# Residue replacements in an antibody Fv against a LuxR family regulator

The target was a LuxR family transcriptional regulator from Synechococcales.

Target sequence (residues cited without a prefix): MPTSDLSPAELSVVRLLLEGLSNKAIAQRRVLSIRTVETHISHALGKTGCRSRLELMLWMLARERHQRPEPAGTLPSLPA

Starting Fv (heavy chain H: and light chain L:, each numbered sequentially): VH: QITLKESGPTLVKPTQTLTLTCTVSGFSVSEYKIHWIRQPPGKALEWLGVILRQGFTLYNAAFMSRLTITKDNSKNQVVLTMNNMDPVDTATYYCARAEIGGLYLDYWGQGTLVTVSS VL: DIQMTQSPSSLSASVGDRVTITCKASQDISDYVAWYQQKPGKAPKLLIYDSKKRFTGVPDRFSGSGYGTDFTFTISSLQPEDIATYFCQQTLLLENTFGQGTKLEIK

The two are predicted to dock like this:
């Protein structure tokens, strides 16, 4: 299960990325250093196979909707 | 003062579509998530869905085929639409705000009882 | 999805008693738990968030603790106005899950 590889700390950071928070805002909200936030994002990228912040956000959206993420180069429809 | 208020019909016939409007004051729906939750009489809370500040929506899988949440930032309103209502959908319906970056529901509307019967 | 199992389902206690309610998450959710009070006929009110943080205006007698999967909500000295149903909620994922509730009555 893809999310079984992400820790709660990694999940919470990726969820906040999906909600549109910057790394600085995430660090402030979770009382973490910016470097720790970057580490969580990097680990999440490695565990999910995502190549970018945007891909990770879309991965998290699909996960929360109980959908499989699309292969690289194919993105799901986004709301307006 | 932060407030949310649900408005719409209180009586709906089976198969009809329910439309409820959450009107908020003291904050902007462009900056906060709005959740819809319902509570059948004497039962536990059931989460229906959420609309994020950017407009992304998520729905409870049990309801996703009949449920739509939309918002109008200029009117400071969030709208719940639920198709094909059934008597088991009789419940008090709430809208509630989640703080930026959080998922706890810090302010709730008073709720509106929707009765589904012939 | 993450399930929250709350116990007990109902509880009767005397004014001044210490009351404890527990919630177990089906997976590790760190400190992502909130607790709500719902008085009869009213909307829920947030009491505790992030497992142990008291929301604005919440009396000191209400507290929370726990990390991981096991969470506790405590009323240190029960007051007559605390008659309510109490709910926990996981707050890690956007697909929210509530406990079934604990109905608290005064003897």
């Amino acid at each position: 299960m893809p999310t079984s590889d992400l820790s709660p700390a990694e999940l919470s950071v990726v969820r906040l990325l999906l909600e549109g928070l910057s790394n600085k805002a995430i660090a402030q909200r979770r009382v973490l250093s910016i470097r720790t936030v970057e580490t969580h994002i990097s680990h999440a990228l490695g565990k999910t196979g995502c190549r970018s912040r945007l891909e990770l956000m879309l991965w998290m959206l699909a996960r929360e909707r109980h959908q499989r993420p699309e292969p690289a180069g194919t993105l799901p429809s986004l709301p307006a | 003062q932060i407030t949310l208020k649900e408005s719409g019909p209180t009586l709906v016939k089976p198969t009809q579509t329910l439309t409820l409007t959450c009107t908020v004051s003291g904050f902007s729906v462009s900056e906060y998530k709005i959740h819809w939750i319902r509570q059948p009489p004497g039962k536990a809370l059931e989460w229906l869905g959420v609309i994020l500040r950017q407009g992304f929506t998520l729905y409870n899988a049990a309801f996703m085929s009949r449920l739509t949440i939309t918002k109008d930032n200029s009117k400071n309103q969030v709208v719940l639409t639920m198709n094909n209502m059934d008597p088991v959908d009789t419940a008090t319906y709430y809208c509630a705000r989640a703080e930026i970056g959080g998922l706890y529901l810090d302010y709730w509307g008073q709720g509106t009882l929707v009765t589904v019967s012939s | 999805d993450i399930q929250m199992t709350q116990s007990p389902s109902s509880l009767s206690a005397s004014v001044g008693d210490r009351v404890t309610i527990t919630c177990k998450a089906s997976q590790d959710i760190s400190d992502y738990v909130a607790w709500y009070q719902q008085k009869p006929g009213k909307a829920p009110k947030l009491l505790i968030y992030d497992s142990k943080k008291r929301f604005t205006g919440v009396p000191d007698r209400f507290s929370g603790s726990g990390y991981g999967t096991d969470f506790t909500f405590t009323i240190s000295s029960l007051q007559p106005e605390d008659i309510a149903t109490y709910f926990c909620q996981q707050t890690l994922l956007l697909e929210n899950t509530f406990g079934q509730g604990t109905k608290l009555e005064i003897k």

All structures and effects on binding described here were computed, and none was measured.

## Mutant 1

Isoleucine in place of H:Leu58 scored above the starting design and became the reference, the best design so far and the parent of subsequent mutants. In CDR-H2, leucine had rested against the target's Glu64 and Arg65, whereas isoleucine met Leu61 and Glu64. Its earlier branch point may have suited the nonpolar Leu61. The H:Gly101 backbone also gained a hydrogen bond to Glu19.

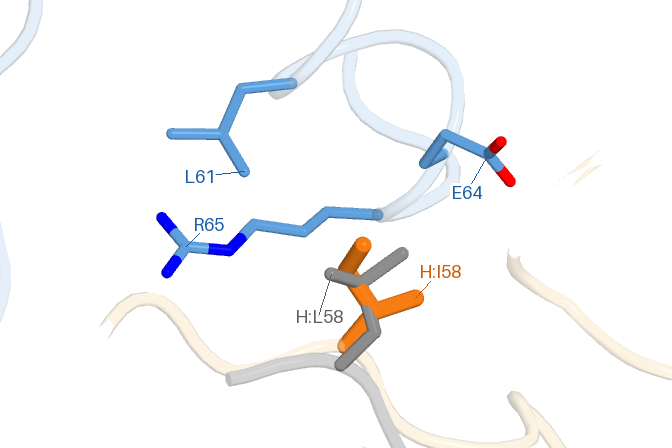
Isoleucine (orange) in place of H:Leu58 (gray), with target residues Leu61, Glu64 and Arg65 (blue). Only one of the repeated predictions is pictured each time, with dashes for its possible hydrogen bonds; some don't hold up in repeat predictions, and the text doesn't count them.

## Mutant 2

With histidine in place of L:Leu93, the design scored below the reference. This CDR-L3 leucine had touched Leu11 and Glu64. Histidine kept Leu11 and hydrogen-bonded to Arg63 but gave up Glu64, as did the backbone hydrogen bond of neighboring L:Leu94. H:Glu99 also lost its salt bridge to Arg29. The new polar contact apparently did not repay these losses.

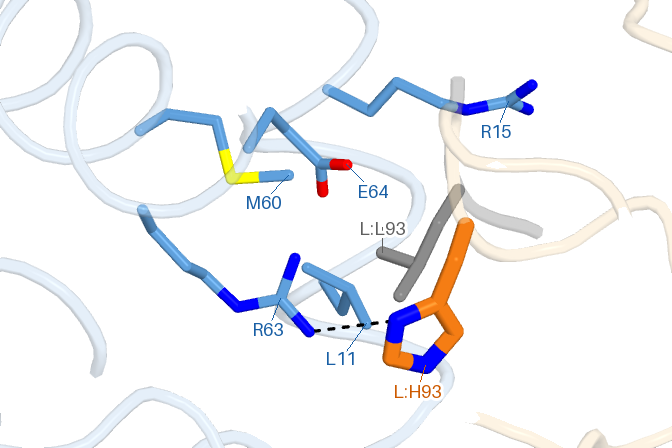
Histidine in place of L:Leu93, with target Leu11, Arg63 and Glu64.

## Mutant 3

Glutamate in place of H:Ile58, together with isoleucine in place of L:Ser30, scored far below the reference. The complex could not be modelled reliably, so its contacts were unknown. Serine had only grazed Pro8, while H:Ile58 had lain against Leu61 and Glu64. An acid could plausibly be unwelcome beside that nonpolar and acidic pair.

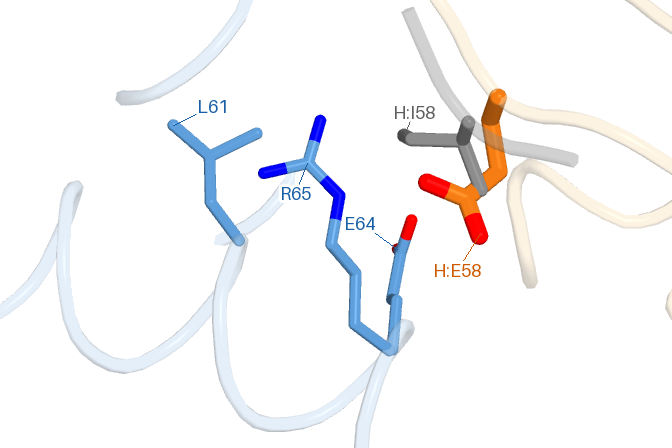
Glutamate in place of H:Ile58, with target Leu61, Glu64 and Arg65.

## Mutant 4

This mutant carried tyrosine in place of H:Glu99 and tryptophan in place of L:Leu94, and it scored far below the reference. Tyrosine forfeited the salt bridge to Arg29. Tryptophan reached beyond Arg15 and Glu64 to Leu18, Glu19 and Met60, but lost the backbone hydrogen bond to Glu64. In CDR-H3, H:Ile100 left Leu21 and H:Gly101 lost its bonds to Arg15 and Glu19, suggesting that the added bulk disturbed this loop.

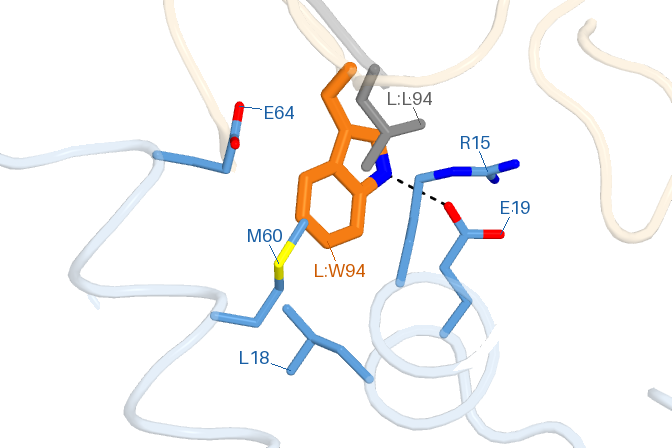
Tryptophan in place of L:Leu94, with target Arg15, Leu18, Glu19, Met60 and Glu64.

## Mutant 5

Glutamate in place of L:Asp31 scored about level with the reference and was not kept. The CDR-L1 aspartate had formed a salt bridge with Arg30, while the longer glutamate found no lasting partner. That bridge therefore seemed to contribute little.

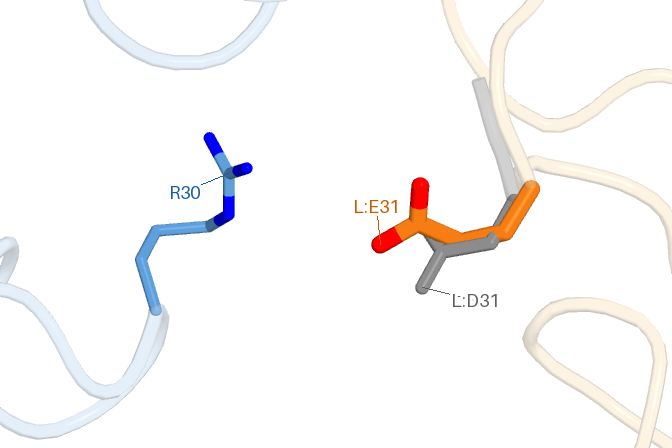
Glutamate in place of L:Asp31, with target Arg30.

## Mutant 6

Lysine in place of L:Leu94 scored below the reference. It formed a salt bridge with Glu19 and held on to Glu64, but no longer lay against Arg15. H:Gly101 lost its bond to Arg15, although L:Thr91 gained one, and L:Glu95 lost contacts with Glu64 and His66. Pairing charges here apparently cost more in the surrounding fit than it returned.

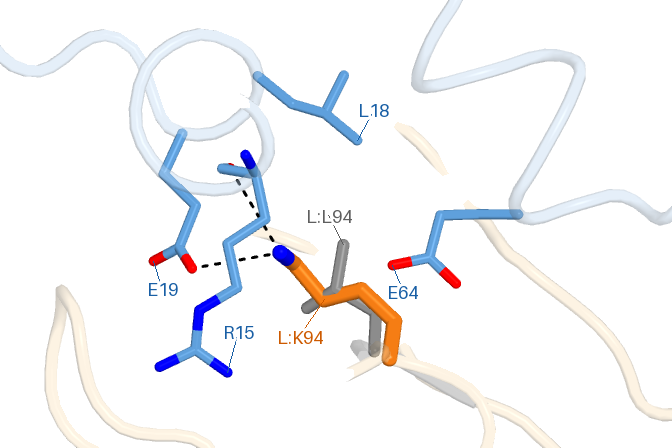
Lysine in place of L:Leu94, with target Arg15, Leu18, Glu19 and Glu64.

## Mutant 7

Tryptophan in place of H:Leu103 and isoleucine in place of L:Leu92 together scored far below the reference. Tryptophan stayed against Arg15 and added a hydrogen bond to Glu19. Isoleucine retained Pro8 and Leu11 but lost Ser12 and the backbone bond to Arg15. That arginine also exchanged H:Gly101 for L:Thr91 as a partner, so either replacement may have upset the bonding around it.

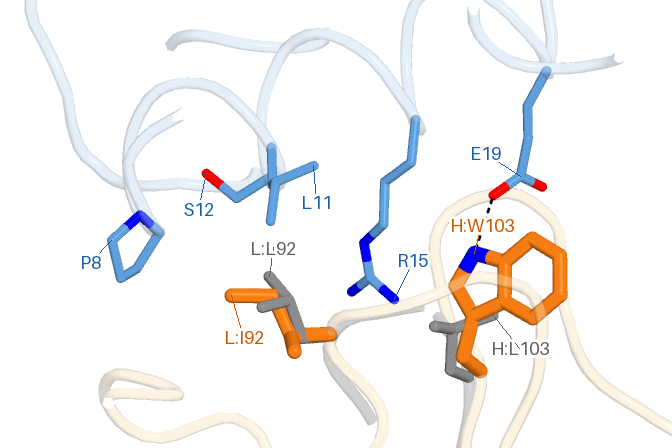
Isoleucine in place of L:Leu92 and tryptophan in place of H:Leu103, with target Pro8, Leu11, Ser12, Arg15 and Glu19.

## Mutant 8

With aspartate in place of H:Arg53 and isoleucine in place of L:Asp50, the design scored far below the reference. No trustworthy arrangement of the complex emerged. Arginine had hydrogen-bonded to the Glu19 backbone, while L:Asp50 had only brushed Arg30. An aspartate side chain cannot donate that bond and might repel Glu19, though neither replacement was tested alone.

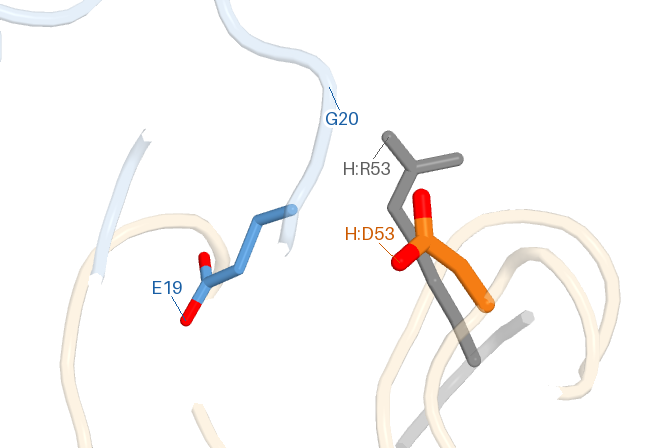
Aspartate in place of H:Arg53, with target Glu19 and Gly20.

## Mutant 9

Isoleucine in place of H:Phe56, valine in place of H:Ile100 and phenylalanine in place of L:Leu94 scored above the reference, and all three were carried forward. H:Ile56 kept Leu61 while releasing Leu18 and Leu78. H:Val100 gave up Glu19 but kept Leu21 and the backbone bond to Arg29. L:Phe94 added Glu19 to leucine's contacts and, unlike tryptophan, preserved the backbone bond to Glu64, although L:Glu95 lost contacts with Glu64 and His66. The ring may have filled the space without crowding it, but its contribution was not isolated.

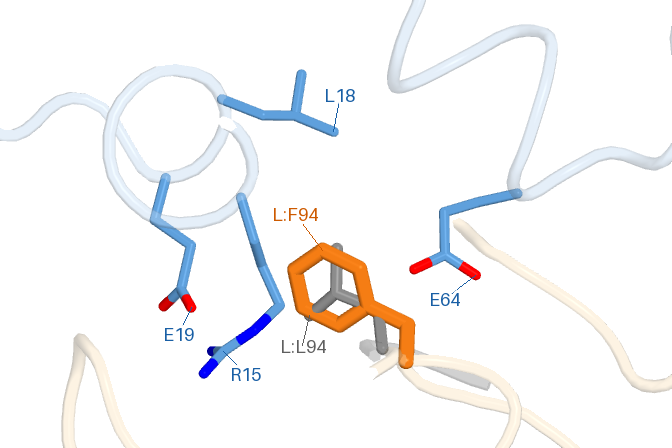
Phenylalanine in place of L:Leu94, with target Arg15, Leu18, Glu19 and Glu64.

## Mutant 10

Serine in place of H:Ala98 scored about the same as the reference, which stayed unchanged. Neither residue made a persistent target contact from this CDR-H3 position, so the added hydroxyl probably had nothing to engage.

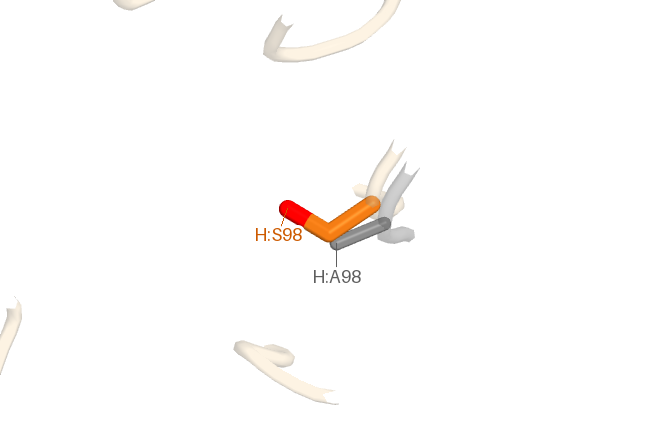
Serine in place of H:Ala98, with no target residue near enough to draw.

## Mutant 11

Combining leucine in place of L:Ser30 with arginine in place of L:Glu95 gave a mutant that scored above the reference and succeeded it. Leucine settled against Pro8, which serine had hardly reached. Arginine kept the hydrogen bond to His66, lay against Glu64 and His66, and restored the backbone bond to Glu64. Better cover of Pro8 and removal of an acid near Glu64 could both have helped, even as L:Leu92 left Pro8 and Leu11 and H:Gly101 lost a bond to Arg29.

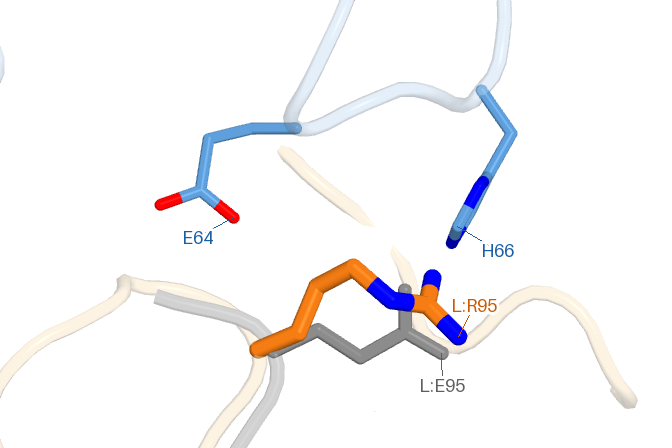
Arginine in place of L:Glu95, with target Glu64 and His66.

## Mutant 12

Isoleucine in place of H:Val100, phenylalanine in place of H:Leu103 and glycine in place of L:Leu30 scored below the reference. Phenylalanine spread from Arg15 to Ser12 and Leu16, but isoleucine only skimmed Leu21 and Arg29, and glycine scarcely met Pro8. The backbone bond to Arg15 shifted from H:Gly101 to H:Gly102, and H:Lys33 came near that arginine's like charge. Looser packing or repulsion may have outweighed the ring's new contacts.

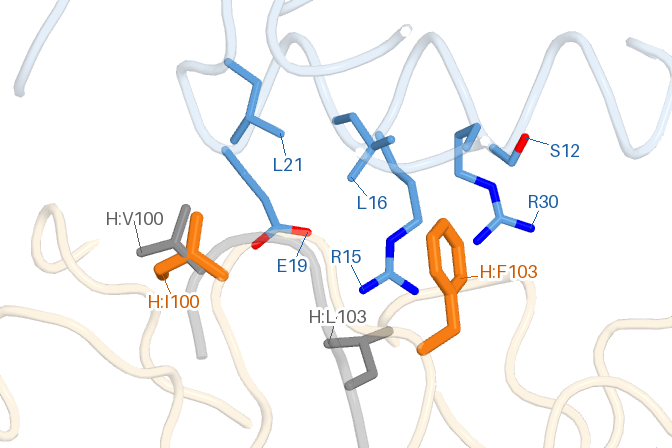
Phenylalanine in place of H:Leu103 and isoleucine in place of H:Val100, with target Ser12, Arg15, Leu16, Glu19 and Leu21.

## Mutant 13

With threonine in place of H:Val100 and aspartate in place of H:Gly102, the mutant scored on a par with the reference and was set aside. Aspartate formed a salt bridge with Arg29, which glycine had only grazed. Threonine kept the backbone bond to Arg29 but lost Leu21, and L:Arg95 lost its backbone bond to Glu64. Gains and losses seemingly cancelled.

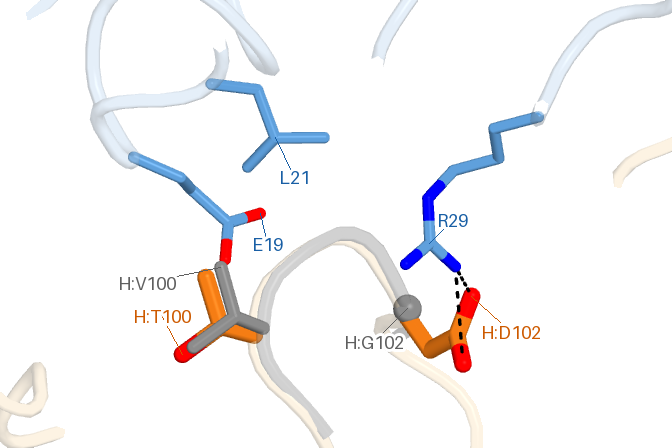
Threonine in place of H:Val100 and aspartate in place of H:Gly102, with target Glu19, Leu21 and Arg29.

## Mutant 14

Isoleucine in place of H:Gln54, paired with threonine in place of L:Leu92, scored far below the reference. Isoleucine could not reproduce glutamine's hydrogen bond to the Leu18 backbone, and threonine kept the backbone bond to Arg15 but lost Ser12. H:Arg53, H:Ile58 and H:Val100 also let go of Glu19, Leu61 and Arg29, respectively, suggesting a wider loosening of the heavy chain's fit.

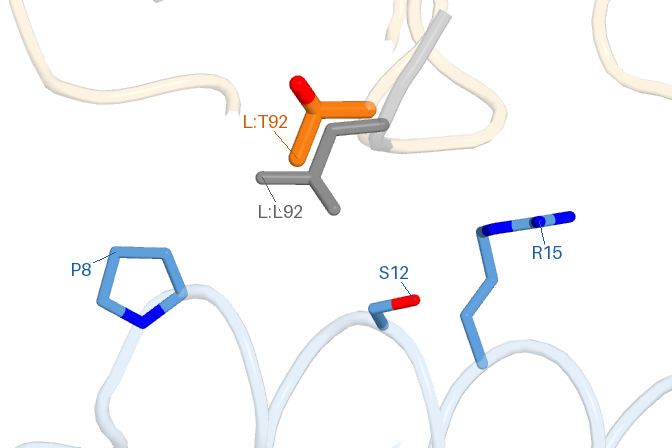
Threonine in place of L:Leu92, with target Pro8, Ser12 and Arg15.

## Mutant 15

Glutamate in place of H:Leu103 and tryptophan in place of L:Thr91 scored roughly even with the reference, and neither was retained. Glutamate still lay against Arg15 and added a salt bridge to it, but approached the like-charged Glu19. Tryptophan simply maintained the backbone bond to Arg15. Repulsion, plus the withdrawal of H:Ile56 and H:Ile58 from Leu61, may have offset the bridge.

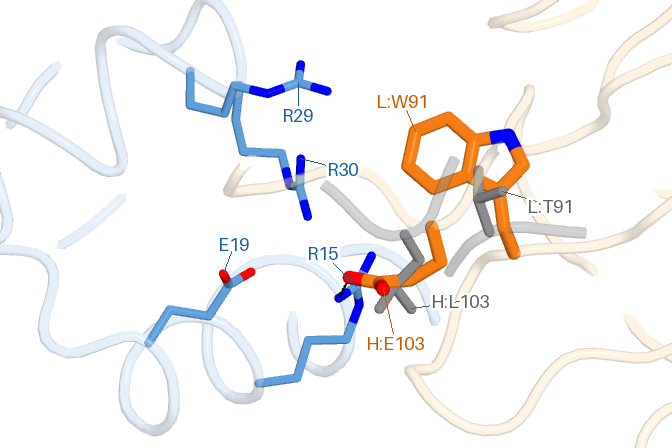
Glutamate in place of H:Leu103 and tryptophan in place of L:Thr91, with target Arg15, Glu19, Arg29 and Arg30.

## Mutant 16

A mutant with alanine in place of both L:Leu30 and L:Ser51 scored below the reference. L:Ala30 still touched Pro8, and the CDR-L2 position had no stable target contact before or after, so the local contacts explained little. Elsewhere, H:Gly101 and L:Thr91 lost their backbone bonds to Arg15, perhaps outweighing gains by L:Asp50 and L:Leu92.

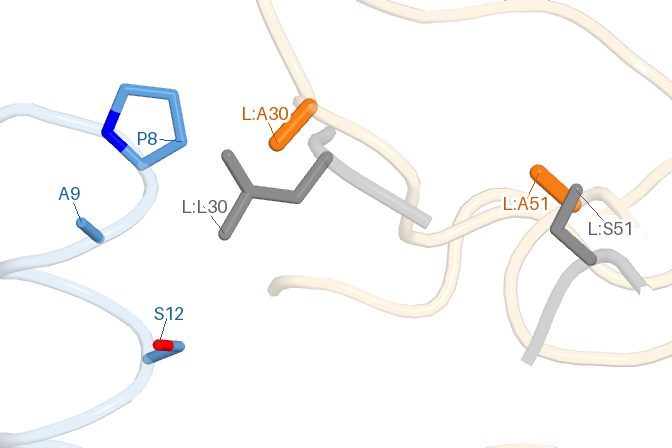
Alanine in place of L:Leu30 and L:Ser51, with target Pro8, Ala9 and Ser12.

## Mutant 17

Leucine in place of L:Phe94 and serine in place of L:Arg95 scored about level with the reference and were not adopted. Leucine gave up Leu18 and Glu19, and serine lost arginine's packing. Yet both backbone bonds to Glu64 and the hydrogen bond to His66 survived, suggesting that the larger side chains were dispensable while those bonds held.

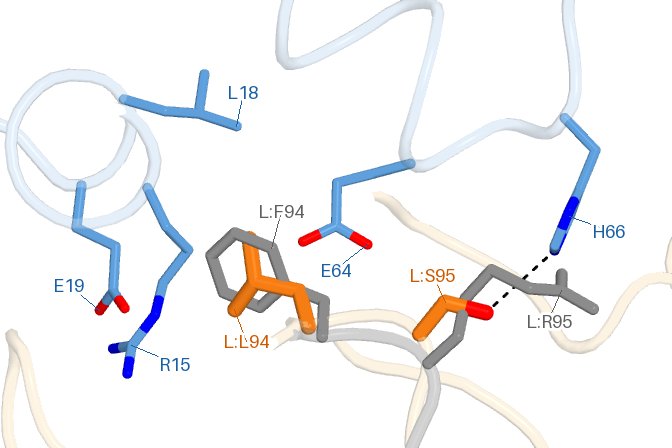
Leucine in place of L:Phe94 and serine in place of L:Arg95, with target Arg15, Leu18, Glu19, Glu64 and His66.

## The final design

Mutant 11 was the best overall and scored far above the start, with a confidently predicted interface. Its accumulated replacements were H:Ile56, H:Ile58, H:Val100, L:Leu30, L:Phe94 and L:Arg95.

Final sequence: VH: QITLKESGPTLVKPTQTLTLTCTVSGFSVSEYKIHWIRQPPGKALEWLGVILRQGITIYNAAFMSRLTITKDNSKNQVVLTMNNMDPVDTATYYCARAEVGGLYLDYWGQGTLVTVSS VL: DIQMTQSPSSLSASVGDRVTITCKASQDILDYVAWYQQKPGKAPKLLIYDSKKRFTGVPDRFSGSGYGTDFTFTISSLQPEDIATYFCQQTLLFRNTFGQGTKLEIK

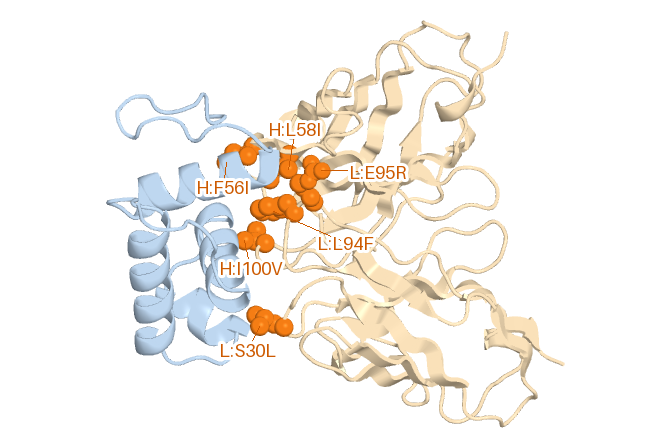
The whole final complex, with the target pale blue, the binder pale orange and side chains that differ from the start as orange spheres.

## What the predictions favored

The modelled interface centered on the target's Arg15, Glu19 and Glu64. The predictions favored backbone hydrogen bonds to these from CDR-H3 and CDR-L3, supported by H:Lys33 pairing with Glu19 and by the donors H:Arg53 and H:Gln54 facing the target backbone. L:Tyr32 engaged Ser12 and Arg30 but, like H:Lys33, was never varied.

Around this polar core, they favored moderately sized nonpolar side chains: H:Ile56 and H:Ile58 at Leu61, H:Val100 at Leu21, H:Leu103 at Arg15, L:Leu30 at Pro8, and L:Leu92 and L:Leu93 along Ser12 and Leu11. Only H:Ile58 was shown to bring a gain by itself. Near Glu64, L:Phe94 with L:Arg95 served about as well as leucine with serine.

The predictions disfavored histidine in place of L:Leu93 and lysine in place of L:Leu94. They also disfavored combinations that put acids in place of H:Arg53 or H:Ile58, aromatic rings in place of H:Leu103 or tryptophan in place of L:Leu94, as well as those that shrank L:Leu30 or replaced H:Gln54 or L:Leu92. New salt bridges brought no predicted gain in binding when existing packing and backbone bonds were lost along the way.